# Nanobody variants against a Mucoromycota ADP-ribose 1''-phosphate phosphatase

The target was ADP-ribose 1''-phosphate phosphatase from Mucoromycota.

Target sequence: MPFEFEEIQGDLFRDPEPTDSLAHCVSEDLSMNKGIATLFNRAFGQVSHLRSQRCGPGEVAYLTVPGTDPPRHIFYLITKQRYFHKPTRDNFASALRNLRRLCEELGVTSLAVPRIGSGMDRLPKEWVERQIMLAFDGWEGRMRMYYLE

Starting nanobody, numbered sequentially along the chain: QVQLVETGGGLVQPGGSLRLSCTASGFTFSDTIMNWVRQAPGKGLEWLSGIGPDLGFTSYADSVKGRFTISRDNAKNTLYLQMNSLQPDDTAVYFCARNGITGRGDPFSGMDYWGQGTQVTVSS

Here is the predicted structure of the unmutated complex.
């Protein structure tokens, strides 16, 4: 079964299925003081547990949130060292590969994400989508990318 | 040391209401996802509701959605569960639990500290 990817106009914090895991990009410093990361911090908190995972650029930290069986996870893709940096393409691609590996390890088959890599990170949309397709090639699951417009 | 203490349980008639409280100490309550879980006599654990640091980020099991309301008062380090329209099937020991570790497999594997529980009995 091929990997299913689609873009959906909607609210990432209201419209995903209750069993969808979430993912977004953050800096290693975990400041989460701008953009959609502020909503993730307000919703889930637990920054000390994220820091204890000691993830650097190219790696993925995560939380487990109860409420479903299996539980869903919130993935924090570490794509840069400081909040005011830009991600390198290598770190972004590495974080996606590590996200895919964690999804397989944790049994995650559905992801909801914002438009990762764009906006303040300034990665080209088409390149980001190609990296998603490469990293998730052969993954038996779906990713839905949410935007508000 | 982390402590969670539930209060507010008791005997109530079907259709009645109760409000449970969970007082927390030994950690930064305001930065923590908190949960309510129950265990009916002879049954396994059932997750009921969770709340993030921001009050707008709550979730509910289908079995209690619309009847139970989770809330928190971070100034008082207290978690609440308002239970309305109680039925005999709601008879259980009710626990609060802190979400504090990563886990997999089941809805409880991310909960690292639990209270001792408070008994709720719904009986005519």
């Amino acid at each position: 079964m091929p990997f299913e990817f689609e873009e959906i106009q909607g609210d990432l914090f209201r419209d995903p299925e209750p069993t969808d895991s979430l993912a977004h990009c953050v800096s290693e410093d975990l400041s989460m003081n701008k953009g959609i990361a502020t909503l993730f911090n307000r919703a889930f908190g637990q920054v000390s547990h994220l820091r204890s995972q000691r993830c650097g650029p190219g790696e993925v930290a995560y939380l487990t949130v109860p409420g479903t069986d299996p539980p869903r996870h919130i993935f924090y893709l570490i794509t840069k060292q400081r909040y005011f940096h830009k991600p390198t393409r290598d770190n972004f691609a590495s974080a996606l590969r590590n996200l895919r590996r964690l999804c397989e390890e944790l049994g995650v088959t559905s992801l909801a994400v914002p438009r990762i890599g764009s906006g303040m990170d300034r990665l080209p949309k088409e390149w980001v989508e190609r990296q998603i397709m490469l990293a998730f090639d052969g993954w038996e699951g779906r990713m839905r990318m949410y935007y508000l417009e | 040391q982390v402590q969670l203490v539930e209060t507010g349980g008791g005997l109530v008639q079907p259709g009645g209401s109760l409000r449970l409280s969970c007082t927390a100490s030994g950690f930064t309550f305001s930065d923590t996802i908190m949960n309510w879980v129950r265990q009916a006599p002879g049954k396994g654990l059932e997750w009921l509701s969770g709340i993030g640091p921001d009050l707008g980020f709550t979730s509910y099991a289908d079995s209690v959605k619309g009847r139970f309301t989770i809330s928190r008062d971070n100034a008082k380090n207290t978690l609440y569960l308002q239970m309305n329209s109680l039925q005999p099937d709601d008879t259980a020991v009710y626990f609060c639990a802190r979400n504090g570790i990563t886990g997999r497999g089941d809805p409880f594997s991310g909960m690292d500290y639990w209270g001792q529980g408070t008994q709720v009995t719904v009986s005519s």

Every structure below, and every gain or loss in binding, was computed rather than measured.

## 1. R104G

Predicted affinity was lower for R104G than for the starting design, which was the first reference. In the binder's CDR3, Arg104 had hydrogen-bonded to the backbone of target Glu105 and rested against target Leu106. Glycine has no side chain to do either, which may explain the loss, although the variant could not be placed reliably on the target.

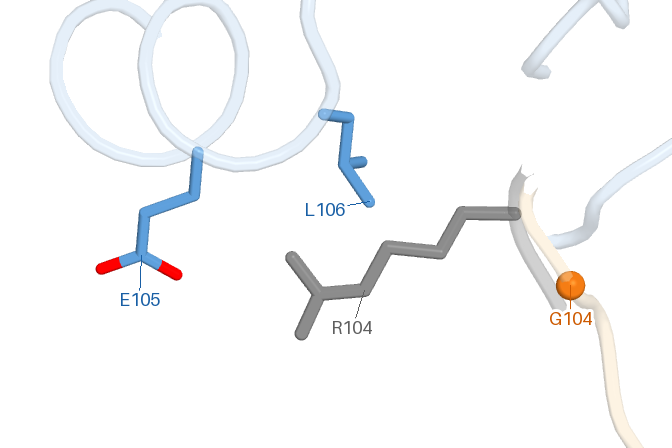
R104G beside target Glu105 and Leu106, with the old side chain in gray, the new residue in orange and target residues in blue. Only one of the repeated predictions is pictured each time, with dashes for its possible hydrogen bonds; the description keeps to bonds found in a majority of the models.

## 2. N99H

N99H was predicted to bind worse than the reference. CDR3 Asn99 had formed a hydrogen bond to the backbone of target Thr64. The variant had no dependable pose, but a bulkier imidazole ring may be unable to reproduce the bonding geometry of the small amide.

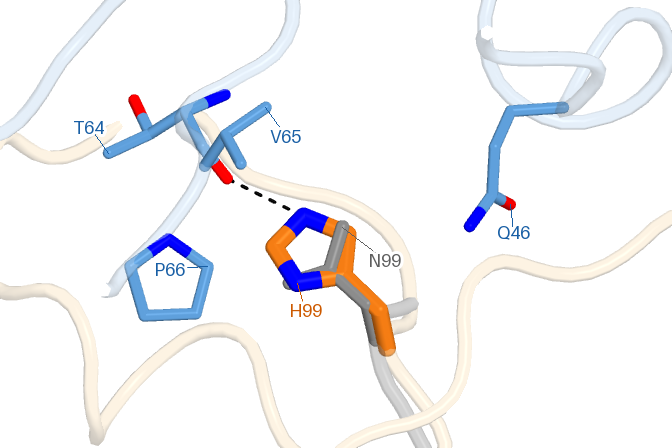
N99H with target Gln46, Thr64, Val65 and Pro66.

## 3. T58R

The CDR2 mutation T58R came out behind in the prediction. Binder Thr58 had no consistent contact with the target, and the arginine variant's placement was uncertain, so the contacts do not explain this result.

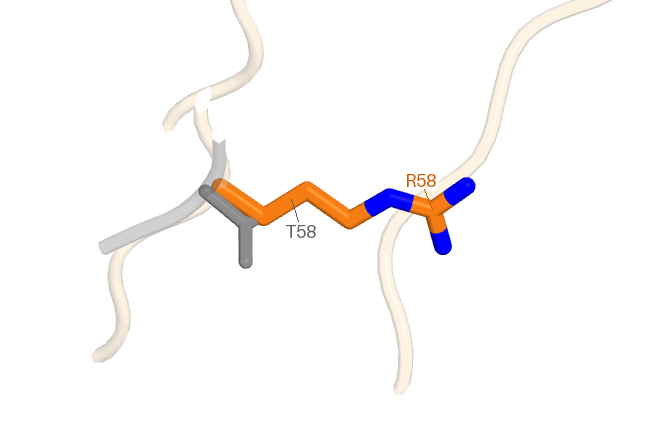
T58R, with no target residue near enough to be drawn.

## 4. I33V

With I33V, predicted affinity was far lower. Ile33 in CDR1 had packed against target Phe44 and Gln46. Valine keeps the branched, nonpolar shape but is one carbon smaller. No trustworthy pose emerged, yet so large a penalty suggests that the reach of isoleucine mattered.

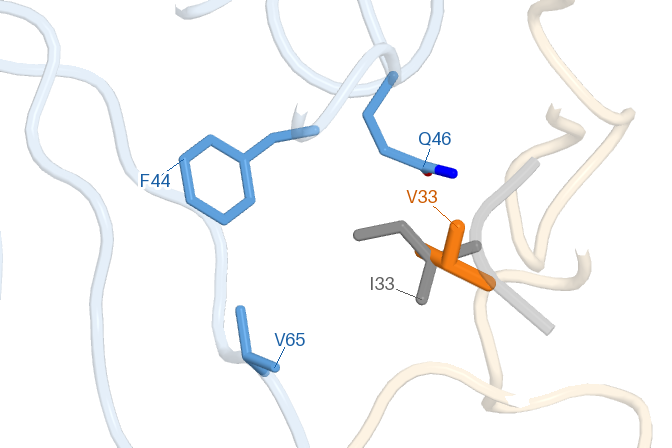
I33V with target Phe44, Gln46 and Val65.

## 5. D31L

D31L fell far behind the reference in the prediction. CDR1 Asp31 had made a main-chain hydrogen bond with the backbone of target Gln46. Leucine could in principle keep that bond, so this contact alone does not explain the loss, and the new pose was unreliable. A greasy side chain may be poorly suited to the polar backbone groups nearby.

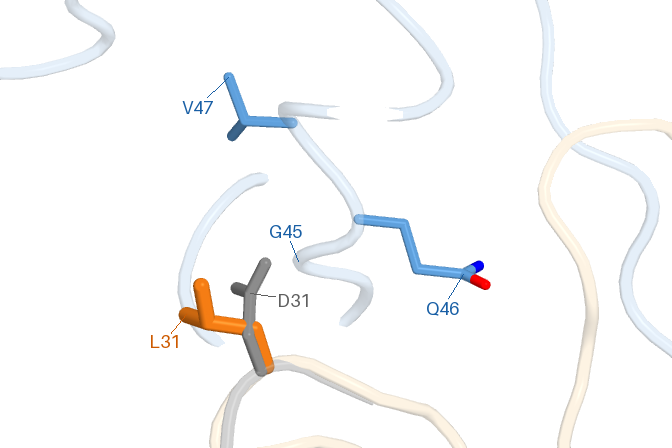
D31L laid onto the earlier design's pose, beside target Gly45, Gln46 and Val47.

## 6. D31T

D31T was also predicted to bind worse than the reference. Whether the backbone bond to target Gln46 survived was unclear, because the complex could not be modelled with confidence. Since both polar threonine and nonpolar leucine lost ground, the charge or shape of aspartate probably mattered.

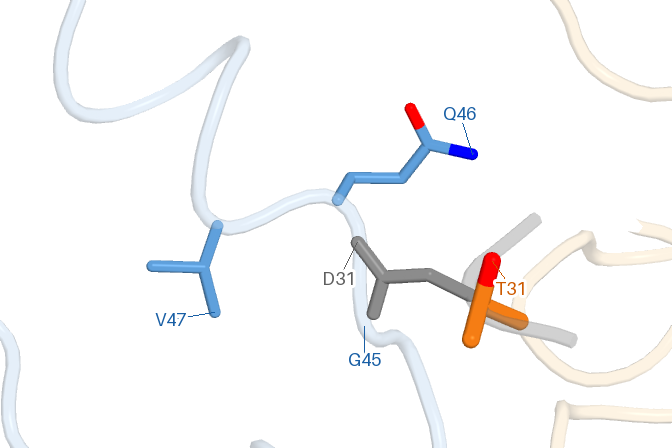
D31T with target Gly45, Gln46 and Val47.

## 7. P53M

Predicted affinity dropped sharply with P53M. Pro53 in CDR2 had lain against target Phe44. The variant gave no reliable pose, but long, flexible methionine plausibly fitted less well than the compact ring, and it would also remove proline's restraint on the loop.

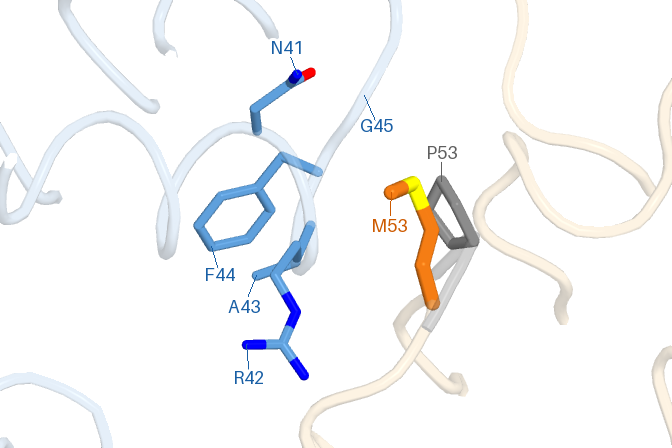
P53M beside the target stretch from Asn41 to Gly45.

## 8. D106R

The charge reversal D106R gave lower predicted affinity. CDR3 Asp106 had only grazed target Asp69 and Pro71. Arginine might seem a natural partner for that target aspartate, but no convincing pose supported such a pairing, and the sparse contacts leave the loss unexplained.

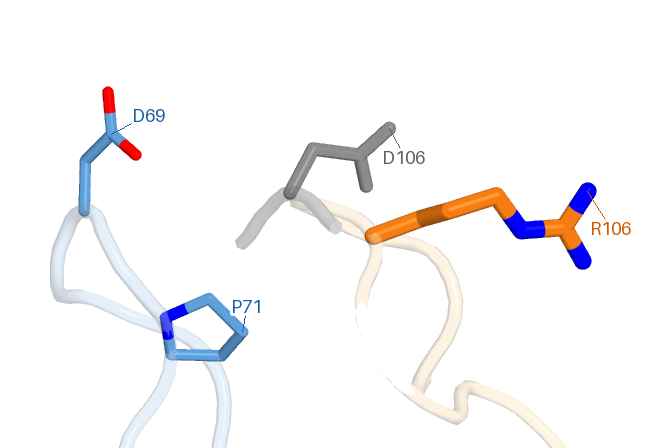
D106R with target Asp69 and Pro71.

## 9. P53I

P53I was predicted to bind far worse. Like methionine, isoleucine replaced the ring that sat against target Phe44 and left the binding mode uncertain. Hydrophobicity alone was apparently not enough at this position.

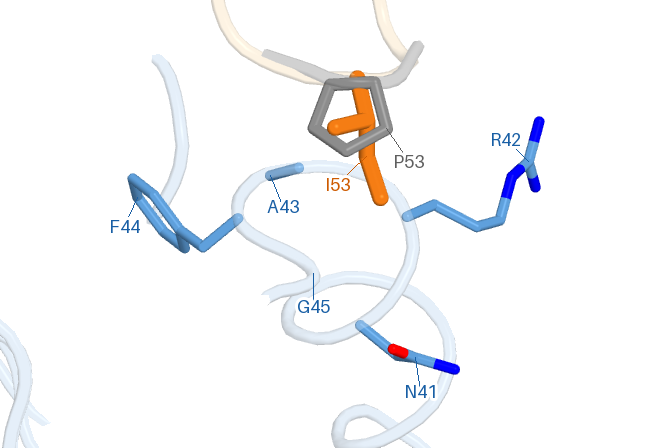
P53I with target Asn41, Arg42, Ala43, Phe44 and Gly45.

## 10. I101G

I101G came out far ahead in the prediction and became the reference. CDR3 Ile101 had made only glancing contact with target His49 and Thr64, whereas Gly101 formed a backbone-to-backbone hydrogen bond with Thr64. CDR1 gained as well. Binder Asp31 packed against target Gly45 and bonded to the backbone of target Val47, while the backbone of binder Ile33 bonded to target Gln46.

Removing a bulky side chain that contributed little probably let the main chain approach the target and the neighboring loop settle in.

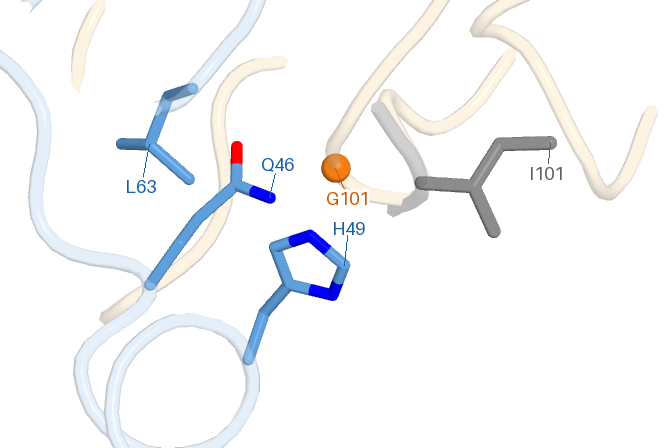
I101G with target Gln46, His49 and Leu63.

## 11. G110S

Adding G110S raised predicted affinity, and it was carried forward with I101G. CDR3 Gly110 had lacked a stable target contact, while serine nestled against target Thr64. Framework Trp47 gained packing with target Pro66, although target Gln46 lost its bond to the binder's Ile33 backbone and its packing with binder Asn99. The small side chain seems to have filled unused space beside Thr64.

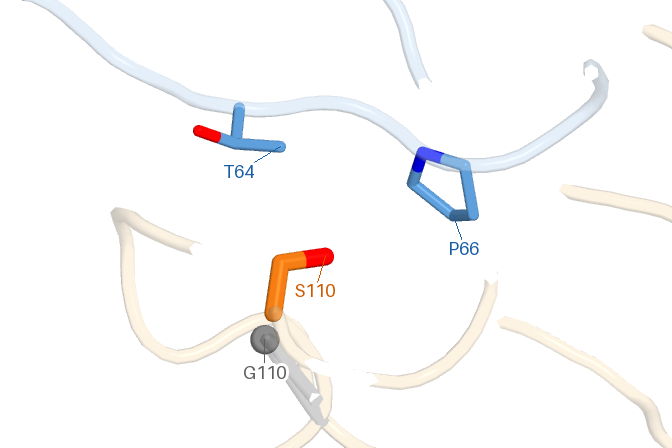
G110S with target Thr64 and Pro66.

## 12. I33N

I33N was predicted to bind worse than the I101G/G110S reference. Isoleucine had packed against target Phe44 and Gln46. Asparagine still touched Phe44 and added hydrogen bonds to its backbone and to Gln46. However, binder Asp31 lost its packing with target Gly45 and Gln46, along with a bond to the Gln46 backbone. The new polar bonds apparently did not repay that disruption and the cost of stripping water from an amide.

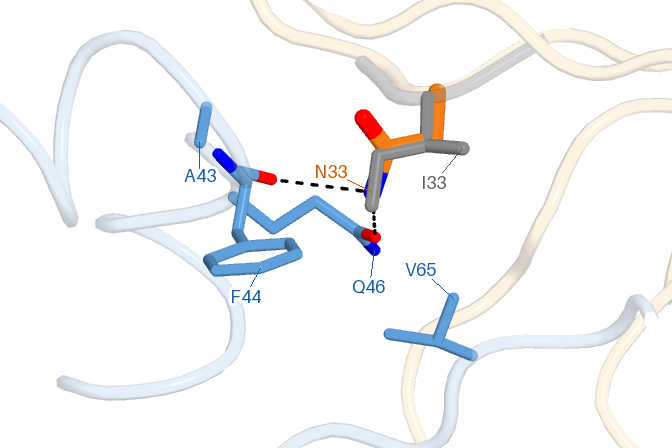
I33N with target Ala43, Phe44, Gln46 and Val65.

## 13. N99S

Predicted affinity was lower with N99S. Binder Asn99 had bridged two target segments, hydrogen-bonding to Gln46 and to the backbone of Thr64. Serine merely brushed target Gln46 and Pro66. The backbone of binder Gly101 picked up a bond to Gln46, but binder Asp31, Ile33 and Pro53 each lost some packing. Serine was probably too short for the bridge, just as histidine may have been too bulky.

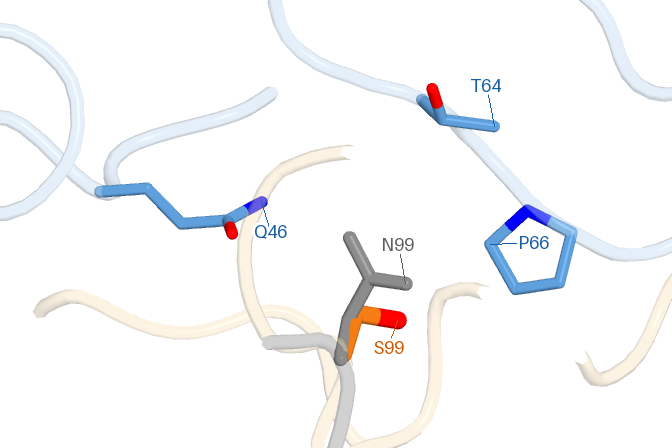
N99S with target Gln46, Thr64 and Pro66.

## 14. I33L

I33L came out behind in the prediction. Where isoleucine had packed against target Phe44 and Gln46, leucine made only marginal contact with them and with target Ala43 and Val65. Binder Asp31 also lost its packing with target Gly45. The two side chains are isomers, so together with the valine and asparagine results, this points to a need for isoleucine's particular shape.

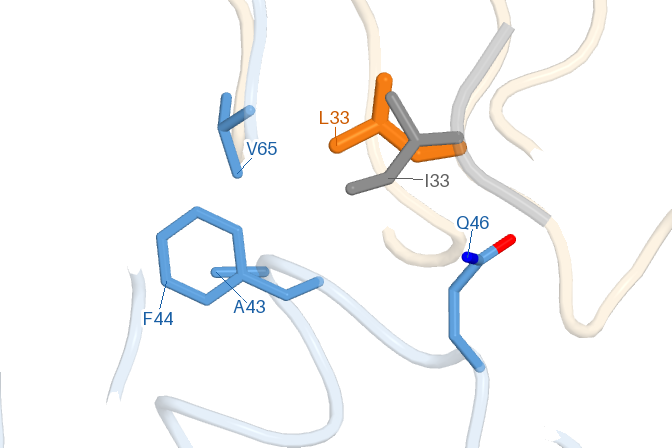
I33L with target Ala43, Phe44, Gln46 and Val65.

## 15. G101L

G101L made predicted affinity far lower. The backbone bond between binder Gly101 and target Thr64 disappeared, and leucine only skimmed target His49 and Thr64, as isoleucine had. Binder Asn99 lost its hydrogen bonds to target Gln46, and binder Asp31 its packing with target Gly45. This supports the idea that bulk here props the interface open.

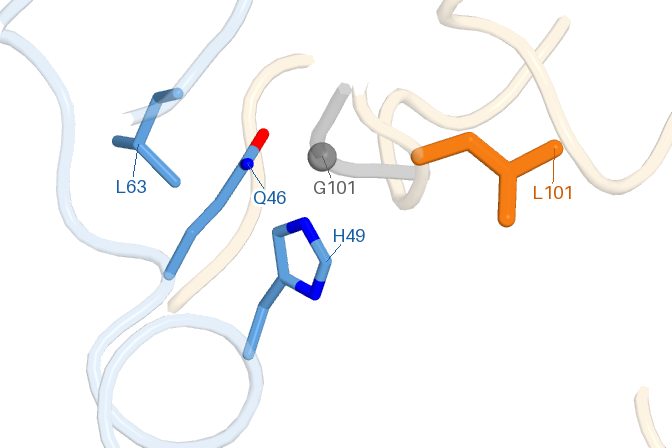
G101L with target Gln46, His49 and Leu63.

## 16. P53V

The P53V variant was predicted to bind worse. Proline had sat against target Phe44 and Gly45, whereas valine packed with target Ala43 and Phe44 and made a backbone-to-backbone bond with Ala43. Binder Leu55 gained contact with target Arg42 and Ala43, but packing was lost between binder Phe57 and target Arg42, and between binder Pro107 and target Asp69. All three replacements tried here lost ground, suggesting that proline held CDR2 in a favorable arrangement.

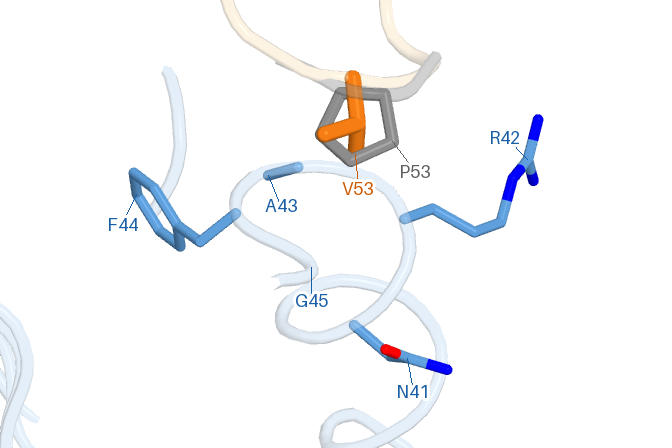
P53V beside the target stretch from Asn41 to Gly45.

## 17. R104G/G105M

R104G/G105M came out ahead in the prediction and became the reference. In CDR3, Arg104 had packed against target Leu106, while Gly105 had lightly touched target Asp69, Pro70 and Pro71. Afterward, Met105 took over the Leu106 contact, and Gly104 just reached target Pro71 and His73. The backbone of binder Thr102 also gained a bond to target His49.

Methionine is a good nonpolar partner for leucine, and it may have supplied what R104G alone lacked. That single mutation was made in the starting design, however, and G105M was never tried alone, so the gain belongs to the pair.

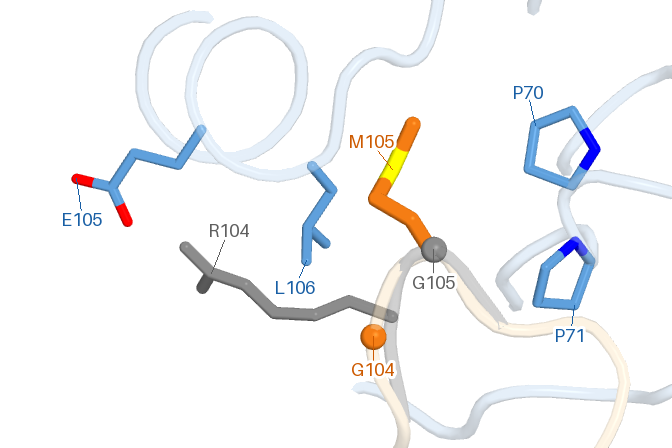
R104G/G105M with target Pro70, Pro71, Glu105 and Leu106.

## The best design and what the predictions favor

The best design was I101G/R104G/G105M/G110S. It was predicted to bind far better than the start, with a confidently modelled interface.

Final sequence: QVQLVETGGGLVQPGGSLRLSCTASGFTFSDTIMNWVRQAPGKGLEWLSGIGPDLGFTSYADSVKGRFTISRDNAKNTLYLQMNSLQPDDTAVYFCARNGGTGGMDPFSSMDYWGQGTQVTVSS

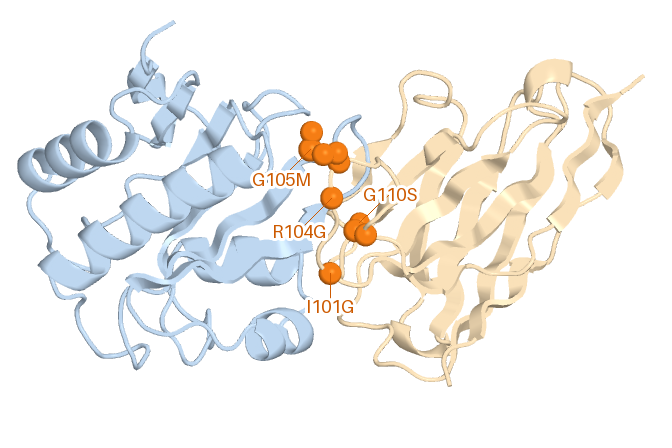
The whole final complex, with the target in pale blue, the binder in pale orange and side chains that differ from the start as orange spheres.

In CDR3, the predictions favored a main chain lying close against the target. Binder Asn99, Gly101, Gly103 and Ser110 all hydrogen-bonded to target Thr64 on its strand, while the backbones of binder Gly100 and Thr102 bonded to target His49. The preferred residues were asparagine at 99, glycine at 101 and a small serine at 110, along with a side chain able to cover target Leu106, here Met105 paired with Gly104.

Around target Phe44 to Val47, the predictions favored precise shapes: aspartate at binder position 31, isoleucine at 33 and proline at 53. Other modelled contacts were never tested by mutation. Binder Asp54 formed a salt bridge with target Arg42, binder Phe57 lay against target Phe13, Arg42 and Ala43, and binder Trp47 and Met111 met target Pro66.

The predictions argued most strongly against bulky aliphatic residues at binder positions 31, 53 and 101, and against shortening Ile33. They also disfavored arginine at 58 or 106, and new hydrogen bonds that came at the expense of neighboring contacts.